Nanobody substitutions against glucosamine-6-phosphate deaminase

Target, glucosamine-6-phosphate deaminase from Mycoplasmatota: MNKLLIVKELSFDNNLKVKIFKNKKDASLFLASFLVSLLEKSPQFNLGLATGDSPLDLYSFFAQKAKEKNLVLSKIQTFNLDEYLNLDETSKKSYRYFMNENLFSKVGIDKSQTHFPLENNYDSYDELIDKKGGIDFQLLGIGTNGHIGFNEPGTPLESKTSIVDLAQSTIDSNAKFFANKDLVPRQAYSMGLSTILKAKEIALIAFGSSKCDPIKKLLKLKDFDTSLPASALLKHNKVTLYLDLEAACDLL

Starting nanobody, numbered sequentially along the chain: QVQLVESGGGLVQAGASLRLSCAASGSTFDEARYLMGWYRQAPGKQRELVAAIIGRRGRINYADSVKGRFTISRDRAKNMVYLQMNSLKPEDTAVYYCNFYSVLGGREQDSWGQGTQVTVSS

Structure prediction before any mutation:
């Protein structure tokens, strides 16, 4: 394990653990190595996954290390946080396409092992997760407004996997992936806050200066605040934040 | 662009002390989002962080293997960073690199010195 990559570790009164790294690549390399070590110990493992720019280096390093170690992945199950409404799964804009391109095809995870909240299952997605034994390790990003998954400000703590409306700031952030802003989906299927909190262990990754503000707000809170959905993590007993220097801004 | 020059390495016996120096030019240490520190690389091993001064507040971190034996410090006026290495052990033998990392306005700078050899004989 590459503890040598950690620049600083902090513990806060609110039970959150923080690991600070020089940059995104060092954090991703550390986390990839950690995840490989978990899967070596427990080949039957349920993994909660995120999309977006933040986990790309993590998935790349994980795929490389999994191949080097001949990691057995045939018994894992994966559960993605979210998916856009009204996109075909073959669309290059879908999160299934993202996961296939950046992880599943690279390490040979079969489609039957992978799960997304979709039109035909979103209202039973939490039950599916429970039937498979629950999520052992949940990877999360964070939005500039503090959302996790697509749980936007105002989401109640008890929320389950559902159809959600995206905040305008989320639509604006996602516009770069579409030909124009009008093509950005305005709704998604998303794990709820209660769905996320059932995971046995949670890793939140946050990189870049745009994450400074939501991380600072999170670390100052003592309990859940509906205006900051990531504050739901204060109700969990095993959460680690993985930050680069930019996201850690005021902590240093 | 920051340029870094290390000095102070050498061959010493176990239990001895050395002081490494790193002279920086072309920038300042007062940026809010920076790391200035020392890494080392032993033959056949990965480069590892030894000690770092992080950010304008100067928060300090040490690798567990050197805590209590090594002290990092800086002189802002001279643009110098120092590593005082006491109670040296053979396992401290490595090439020591000075590193300056910063991000300003989305632009990364990751500058390394040429390295200075430290050899600790038993």
């Amino acid at each position: 394990m590459n503890k040598l990559l950690i620049v600083k570790e902090l513990s806060f009164d609110n039970n959150l653990k923080v690991k600070i790294f020089k940059n995104k690549k060092d954090a991703s390399l550390f986390l990839a190595s950690f995840l490989v070590s978990l899967l070596e110990k427990s080949p039957q493992f349920n993994l909660g996954l995120a999309t977006g720019d933040s986990p790309l280096d993590l998935y790349s390093f994980f795929a490389q290390k999994a191949k080097e170690k001949n990691l057995v992945l045939s018994k894992i199950q994966t559960f993605n946080l979210d998916e856009y409404l009204n996109l075909d799964e073959t669309s290059k804009k879908s999160y299934r396409y993202f996961m296939n391109e950046n992880l599943f095809s690279k390490v040979g995870i079969d489609k039957s092992q992978t799960h997304f909240p979709l039109e035909n299952n979103y209202d039973s997605y939490d039950e599916l997760i429970d039937k498979k034994g629950g999520i052992d390790f949940q990877l999360l990003g964070i939005g500039t407004n503090g959302h996790i998954g697509f749980n936007e400000p105002g989401t109640p703590l008890e929320s389950k996997t559902s159809i959600v409306d995206l905040a305008q700031s989320t639509i604006d952030s996602n516009a770069k992936f579409f030909a124009n802003k009008d093509l950005v989906p305005r709704q998604a299927y998303s794990m709820g806050l209660s769905t996320i909190l059932k995971a046995k262990e949670i890793a939140l990754i946050a990189f870049g200066s745009s994450k400074c503000d939501p991380i600072k707000k999170l670390l100052k809170l003592k309990d859940f605040d509906t205006s900051l959905p990531a504050s739901a993590l204060l109700k969990h007993n095993k959460v680690t934040l993985y930050l680069d220097l930019e996201a850690a801004c005021d902590l240093l | 662009q920051v340029q870094l020059v290390e000095s102070g390495g050498g061959l010493v016996q176990a239990g001895a002390s050395l002081r490494l120096s790193c002279a920086a030019s072309g920038s300042t240490f007062d940026e809010a989002r920076y790391l200035m520190g020392w890494y080392r690389q032993a033959p056949g091993k990965q480069r590892e962080l030894v000690a770092a001064i992080i950010g304008r507040r100067g928060r300090i971190n040490y690798a567990d293997s050197v805590k209590g034996r090594f002290t990092i410090s800086r002189d802002r006026a001279k643009n110098m960073v120092y590593l005082q290495m006491n109670s040296l052990k053979p396992e401290d033998t490595a090439v020591y690199y000075c590193n300056f990392y910063s991000v300003l306005g989305g632009r990364e700078q990751d500058s390394w010195g040429q390295g200075t050899q430290v050899t600790v004989s038993s």

Every structure here was computed, and every statement about binding rests on a prediction rather than a measurement.

Round 1 paired p.Tyr101Phe with p.Leu104His, both in CDR3. Tyr101 lay against target Lys22 and Leu245, while Leu104 had no stable contact. The pair was predicted to strengthen binding and became the reference, the design to beat. Phe101 kept both neighbours and added target Asn23, and His104 stayed unengaged. Nanobody Arg33 also reached target Leu245 and Cys249. Dropping the hydroxyl may have suited this partly nonpolar patch, but neither substitution was tested alone.

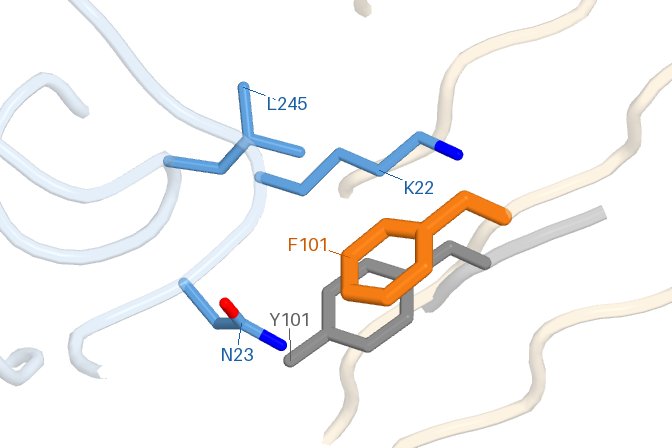
Position 101 in p.Tyr101Phe, with the old side chain gray, the new one orange, and target Lys22, Asn23 and Leu245 blue. Dashes in these pictures mark polar contacts in a single prediction; the text counts only contacts that most of the models share.

Round 2 tried p.Asn61Leu in CDR2. Asn61 hydrogen-bonded to the backbone of target Val7 and touched Val7 and Lys8. The substitution was predicted to weaken binding sharply and was dropped. No reliable pose emerged. Leucine is close to asparagine in size but has no side-chain group for hydrogen bonding, which probably mattered beside this target strand.

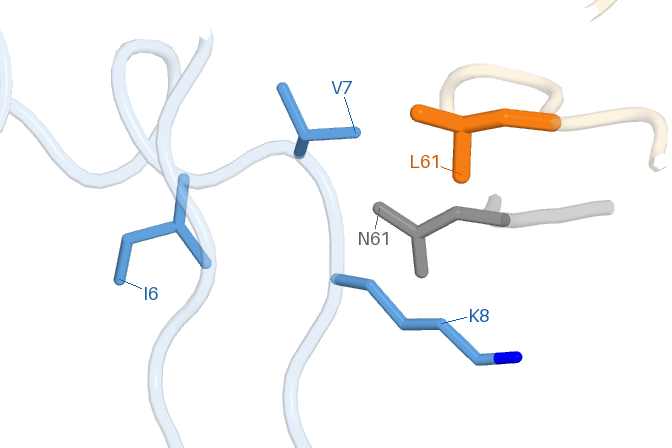
The p.Asn61Leu site beside target Ile6, Val7 and Lys8.

Round 3 made p.Ile54Leu in CDR2, where the isoleucine rested on target Val7 and Leu252. This was predicted to strengthen binding, so it entered the reference. Leu54 contacted target Lys8 and Leu252, while nanobody Arg33 let go of target Cys249. Because the two side chains are isomers, shape was the likely cause: leucine branches farther from the backbone and could reach the hydrocarbon part of the lysine.

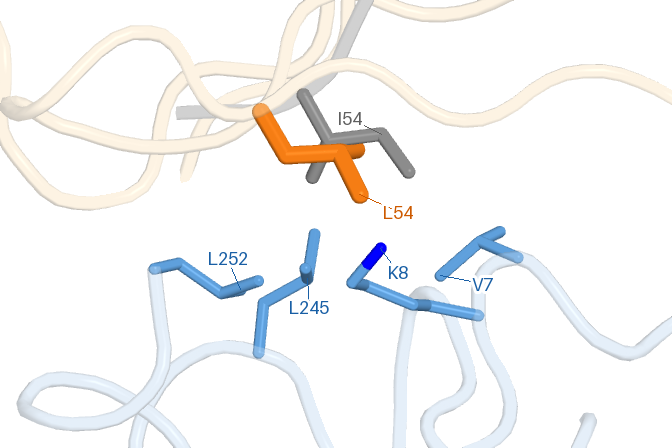
A view of p.Ile54Leu among target Val7, Lys8, Leu245 and Leu252.

Round 4 combined p.Arg57Trp in CDR2 with p.Gly105Asn in CDR3. Arg57 formed a salt bridge and a hydrogen bond with target Asp250, the latter to its backbone, and leaned on Leu252. Gly105 had no lasting contact. Predicted binding weakened greatly, and the reference stayed. The complex could not be placed with confidence. Losing the arginine's polar contacts was the obvious suspect, though this round could not separate the two substitutions.

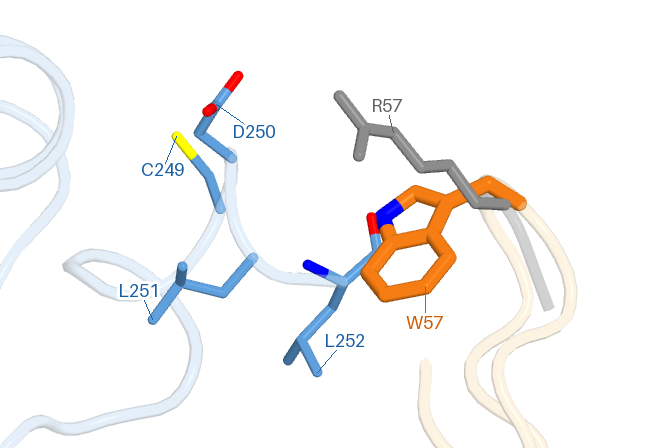
The p.Arg57Trp variant laid onto the earlier pose, near target Cys249, Asp250, Leu251 and Leu252.

Round 5 took p.Gly105Asn alone, again replacing a glycine with no regular partner. It was predicted to leave binding about the same and was not kept. Asn105 gained a backbone hydrogen bond to target Glu246, to no evident benefit. That tolerance pointed to Trp57 as the problem in round 4.

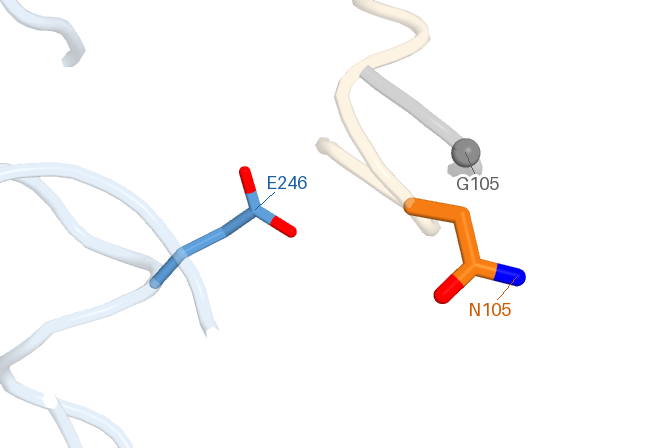
A close-up of p.Gly105Asn with target Glu246.

Round 6 applied p.Asn61Leu to the reference that now carried Leu54. Asn61 still bonded to the backbone of target Val7 and touched Val7 and Lys8. Once more, the substitution was predicted to weaken binding severely and was discarded. There was no credible pose, so the change at position 54 apparently could not compensate for the missing amide.

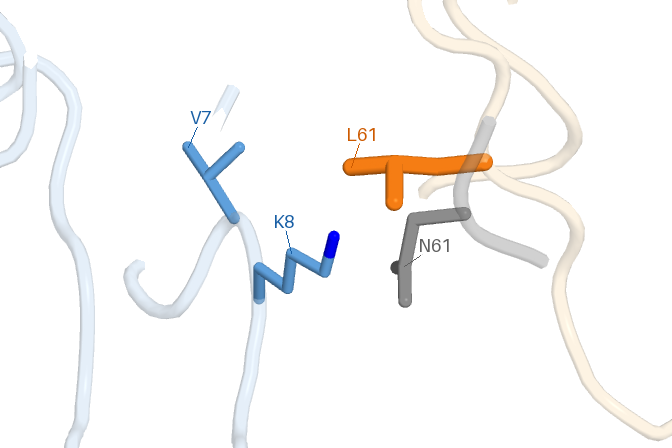
Target Val7 and Lys8 around the p.Asn61Leu substitution.

Round 7 brought together p.Gly55Ile in CDR2 and p.Phe101Asp in CDR3. Gly55 only grazed target Leu252, whereas Phe101 lay on Lys22 and Leu245. Together they were predicted to weaken binding heavily, and neither was retained. The model settled on no dependable arrangement. Aspartate might look like a partner for the lysine, but it removed the ring and would put a charge beside a leucine. Isoleucine could also have strained or crowded CDR2, so the blame remained unassigned.

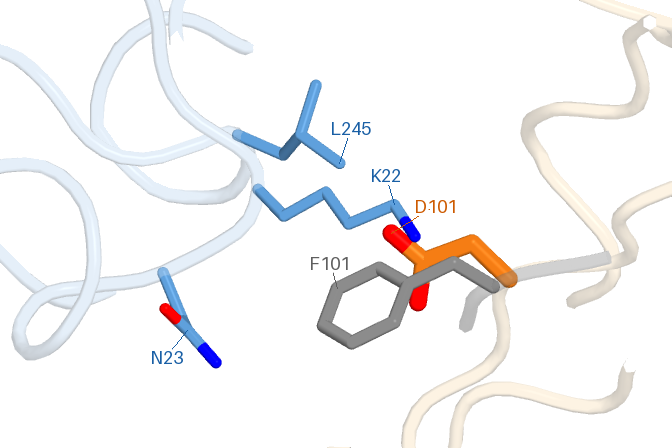
The p.Phe101Asp variant laid onto the earlier pose, with target Lys22, Asn23 and Leu245.

Round 8 tested p.Asn61Ile, replacing the amide that bonded to the target Val7 backbone and lay against Val7 and Lys8. The prediction was much weaker binding, leaving the reference unchanged. No convincing pose was found. Since differently branched hydrophobes had fared alike, the missing polar group seemed more important than shape.

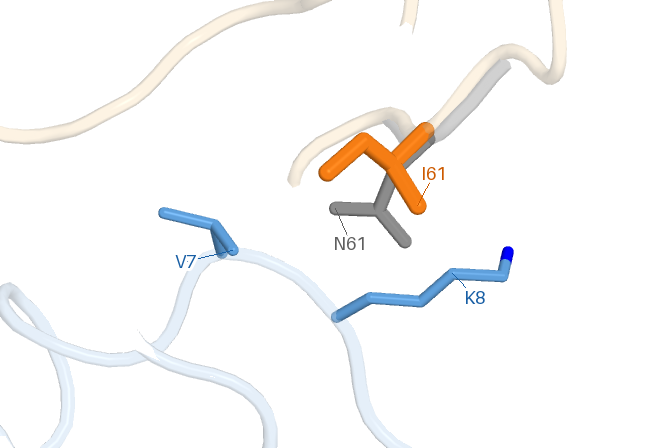
The p.Asn61Ile variant overlaid on the earlier pose, next to target Val7 and Lys8.

Round 9 made two CDR3 substitutions, p.Val103Ile and p.Asp110Asn. Val103 touched target Glu246, and Asp110 formed a salt bridge with target Lys22. This combination was predicted to weaken binding drastically and was set aside. Its pose was unresolved. Neutralising the lysine's partner was a plausible cause, although the extra bulk at position 103 could not be excluded.

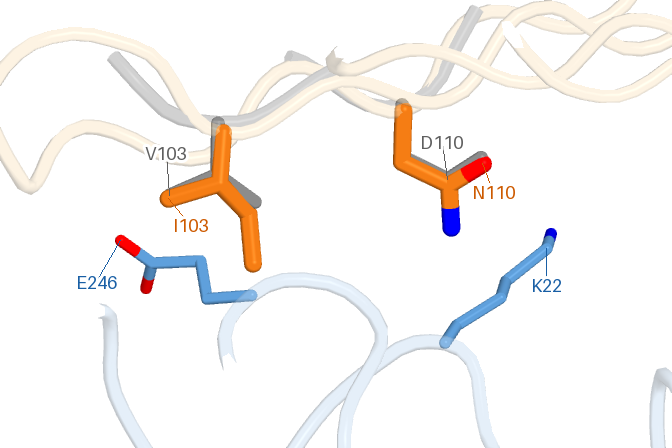
The p.Val103Ile and p.Asp110Asn variant laid onto the earlier pose, with target Lys22 and Glu246.

Round 10 moved to CDR1 with p.Arg33Thr. The arginine rested against target Glu246, without a salt bridge. Threonine was predicted to strengthen binding and was carried forward. It made no persistent contact itself, but nanobody Tyr34 now met target Leu245 and Glu246, and nanobody Leu35 moved from target Lys22 to Leu245. Nanobody Arg59 lost its packing against target Leu251. Removing a long side chain may have let the neighbouring loop residues settle onto the target.

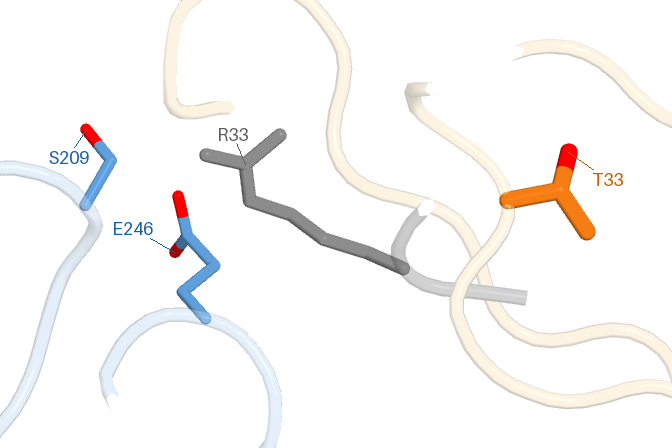
Position 33 in p.Arg33Thr, shown with target Ser209 and Glu246.

Round 11 put p.Asn61Leu into this Thr33 reference, where Asn61 bonded to the target Val7 backbone and touched Lys8. It was predicted to weaken binding, though less severely than before, and was not adopted. This time a pose held, with Leu61 against target Val7 and Lys8 but without the hydrogen bond. Other contacts went too: nanobody Glu48 with target Leu4, nanobody Leu54 with target Lys8, and nanobody Arg57 with the target Asp250 backbone. A polar residue at 61 thus seemed to help position the wider interface.

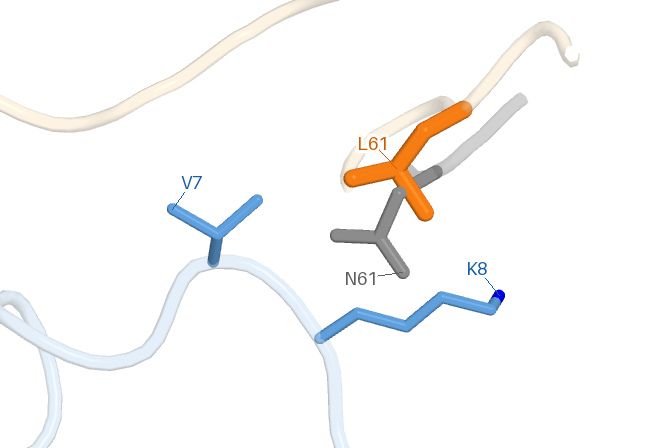
The p.Asn61Leu substitution alongside target Val7 and Lys8.

Round 12 introduced p.Ala32Pro at a CDR1 position with no steady hold on the target. Proline was predicted to weaken binding, so alanine stayed. Pro32 made no steady contact either, but nanobody Tyr34 and Leu35 lost the contacts gained in round 10. Leu35 returned to target Lys22, and nanobody Ile60 gained a backbone hydrogen bond to target Lys8. Proline's restricted backbone probably disfavoured the loop shape that covered target Leu245.

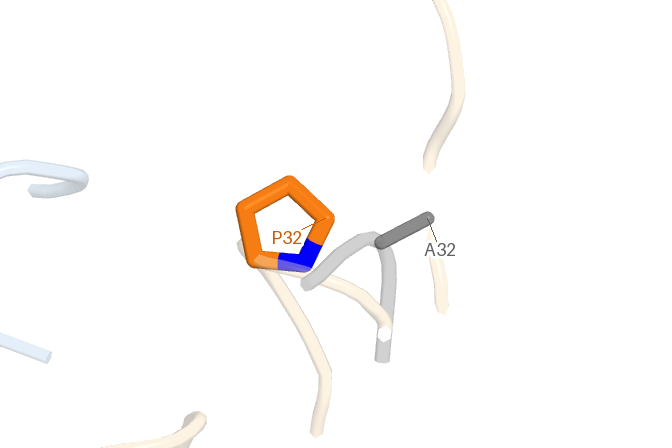
The p.Ala32Pro site, with the old binder laid onto the new pose and no target residue close enough to draw.

Round 13 examined p.Arg57Trp by itself. Arg57 held target Asp250 through a salt bridge and a bond to its backbone, and met Leu252 through packing and a bond between backbones. Binding was predicted to weaken dramatically, and the arginine was kept. No trustworthy pose remained, supporting the reading of round 4. A rigid, neutral indole presumably could not replace a flexible cation at the target's acidic C-terminal end.

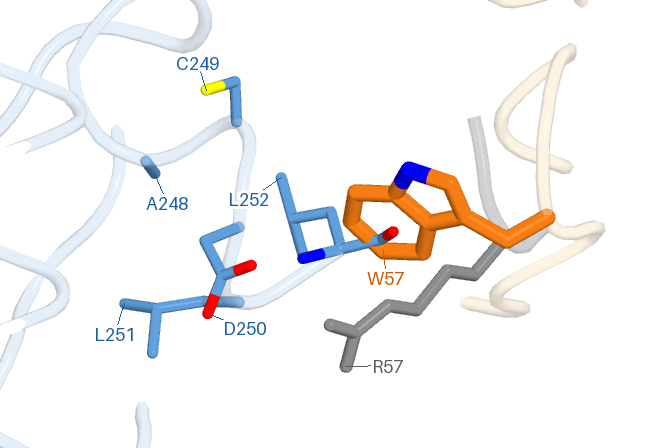
The p.Arg57Trp variant superposed on the earlier pose, with target residues Ala248 through Leu252.

Round 14 changed CDR2 with p.Arg59Val and p.Asn61Gln. Arg59 bonded to the backbone of target Leu251 and touched Lys8 and Leu252, placing its positive charge near that of Lys8. Asn61 bonded to the target Val7 backbone and touched Lys8. The two were predicted to strengthen binding and joined the reference. Val59 kept the packing on target Lys8 and Leu252, and Gln61 hydrogen-bonded to Lys8, while nanobody Arg57 lost its backbone bond with target Leu252. Relief of charge repulsion and a new polar partner could both have helped, but their shares were unknown. The particular bond to target Val7 was evidently dispensable in this setting.

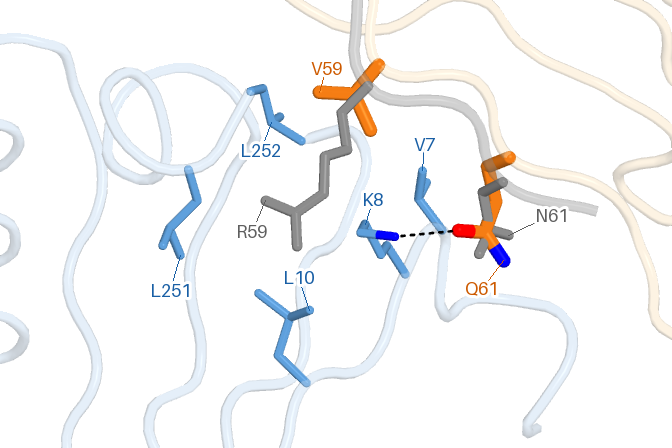
The p.Arg59Val and p.Asn61Gln pair with target Val7, Lys8, Leu10, Leu251 and Leu252.

Round 15 coupled p.Tyr34Asp in CDR1 with p.Arg57Asn in CDR2. Tyr34 covered target Leu245 and Glu246, while Arg57 bonded to the target Asp250 backbone and lay on Leu252. The pair was predicted to weaken binding steeply and went no further. The pose became uncertain. Either substitution could have been responsible, since aspartate swapped a ring for a negative charge near a glutamate, and asparagine lacked arginine's reach and charge.

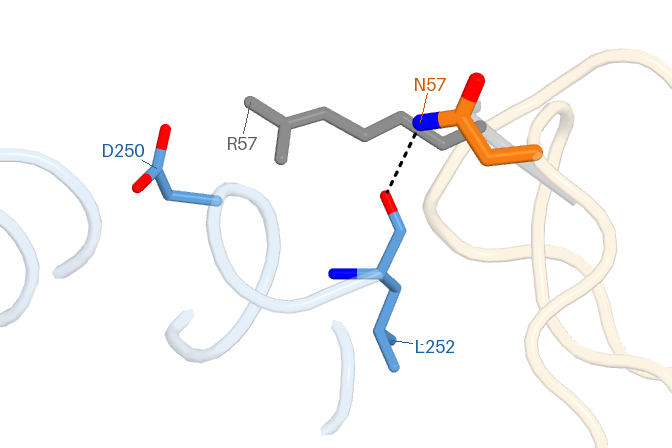
The p.Arg57Asn site with target Asp250 and Leu252.

Round 16 tried p.Val103Arg, where the CDR3 valine sat against target Glu246. It was predicted to weaken binding, and the reference stood. Arg103 kept the packing and even added a salt bridge to that glutamate, so the contacts did not explain the result. The cost of desolvating and ordering a long, charged side chain may have outweighed the gain.

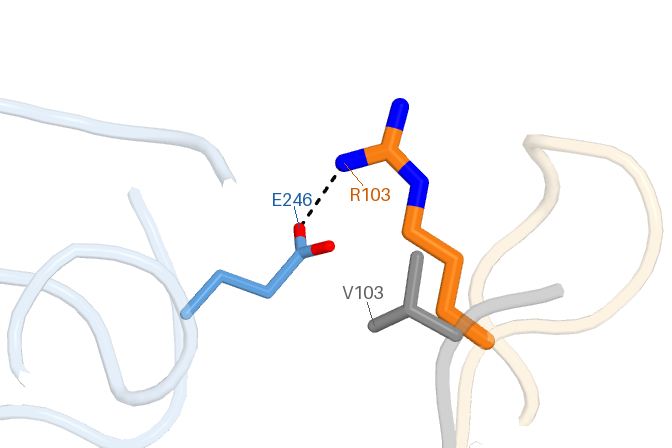
A close-up of p.Val103Arg beside target Glu246.

Round 17 combined p.Leu54Ile in CDR2 with p.Asp110Glu in CDR3. Leu54 by then touched target Val7, Lys8 and Leu252, and Asp110 was paired with target Lys22. These were predicted to weaken binding substantially and were rejected. Glu110 kept the salt bridge, but Ile54 lost target Lys8. Nanobody Leu35 slipped from target Leu245 to Lys22, and nanobody Gln46 lost its bond to target Asn2, while new hydrogen bonds linked nanobody Tyr39 and Ile60 to target Lys22 and Lys8, respectively. Undoing round 3 probably contributed, and the longer acid may have shifted the fit.

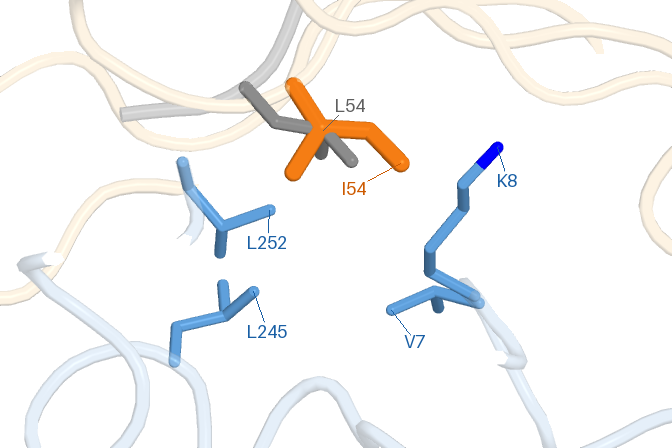
The p.Leu54Ile site among target Val7, Lys8, Leu245 and Leu252.

The best design overall was the reference from round 14, carrying p.Arg33Thr, p.Ile54Leu, p.Arg59Val, p.Asn61Gln, p.Tyr101Phe and p.Leu104His. It had a confidently modelled interface and was predicted to bind far more strongly than the start.

Its sequence: QVQLVESGGGLVQAGASLRLSCAASGSTFDEATYLMGWYRQAPGKQRELVAAILGRRGVIQYADSVKGRFTISRDRAKNMVYLQMNSLKPEDTAVYYCNFFSVHGGREQDSWGQGTQVTVSS

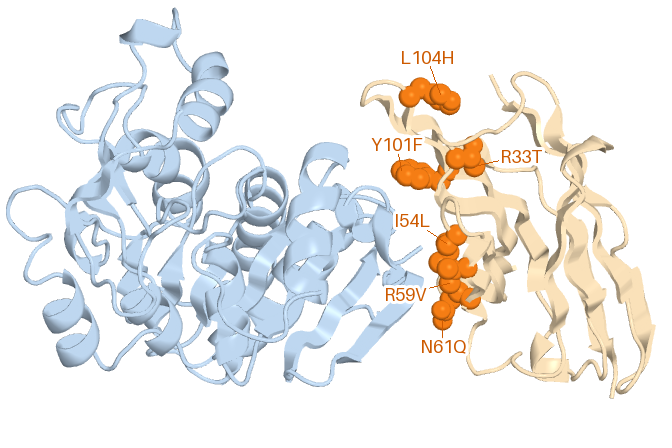
The whole final complex, with the target pale blue, the nanobody pale orange, and side chains that differ from the start as orange spheres.

Around target Val7, Lys8 and Leu252, the predictions favoured leucine at nanobody position 54 and an amide at 61, with glutamine doing well alongside a neutral valine at 59. They favoured keeping Arg57 by target Asp250 and Asp110 opposite target Lys22, although position 110 was never varied alone. Over target Leu245 and Glu246, the preferred nanobody surface was largely nonpolar, made of Tyr34, Leu35, Phe101 and Val103, with a small threonine at 33 apparently making room. Nanobody framework residues Gln46, Glu48 and Leu49 met the target's N-terminal stretch, and nanobody Asn99 and Glu108 bonded to target Lys22 and Asn23, but none of these was varied.

The predictions argued against leucine or isoleucine at nanobody position 61, tryptophan at 57, proline at 32 and arginine at 103. Aspartate in place of the rings at 34 or 101 was also suspect, though tried only in pairs. An added hydrogen bond or salt bridge was not by itself enough to improve predicted binding.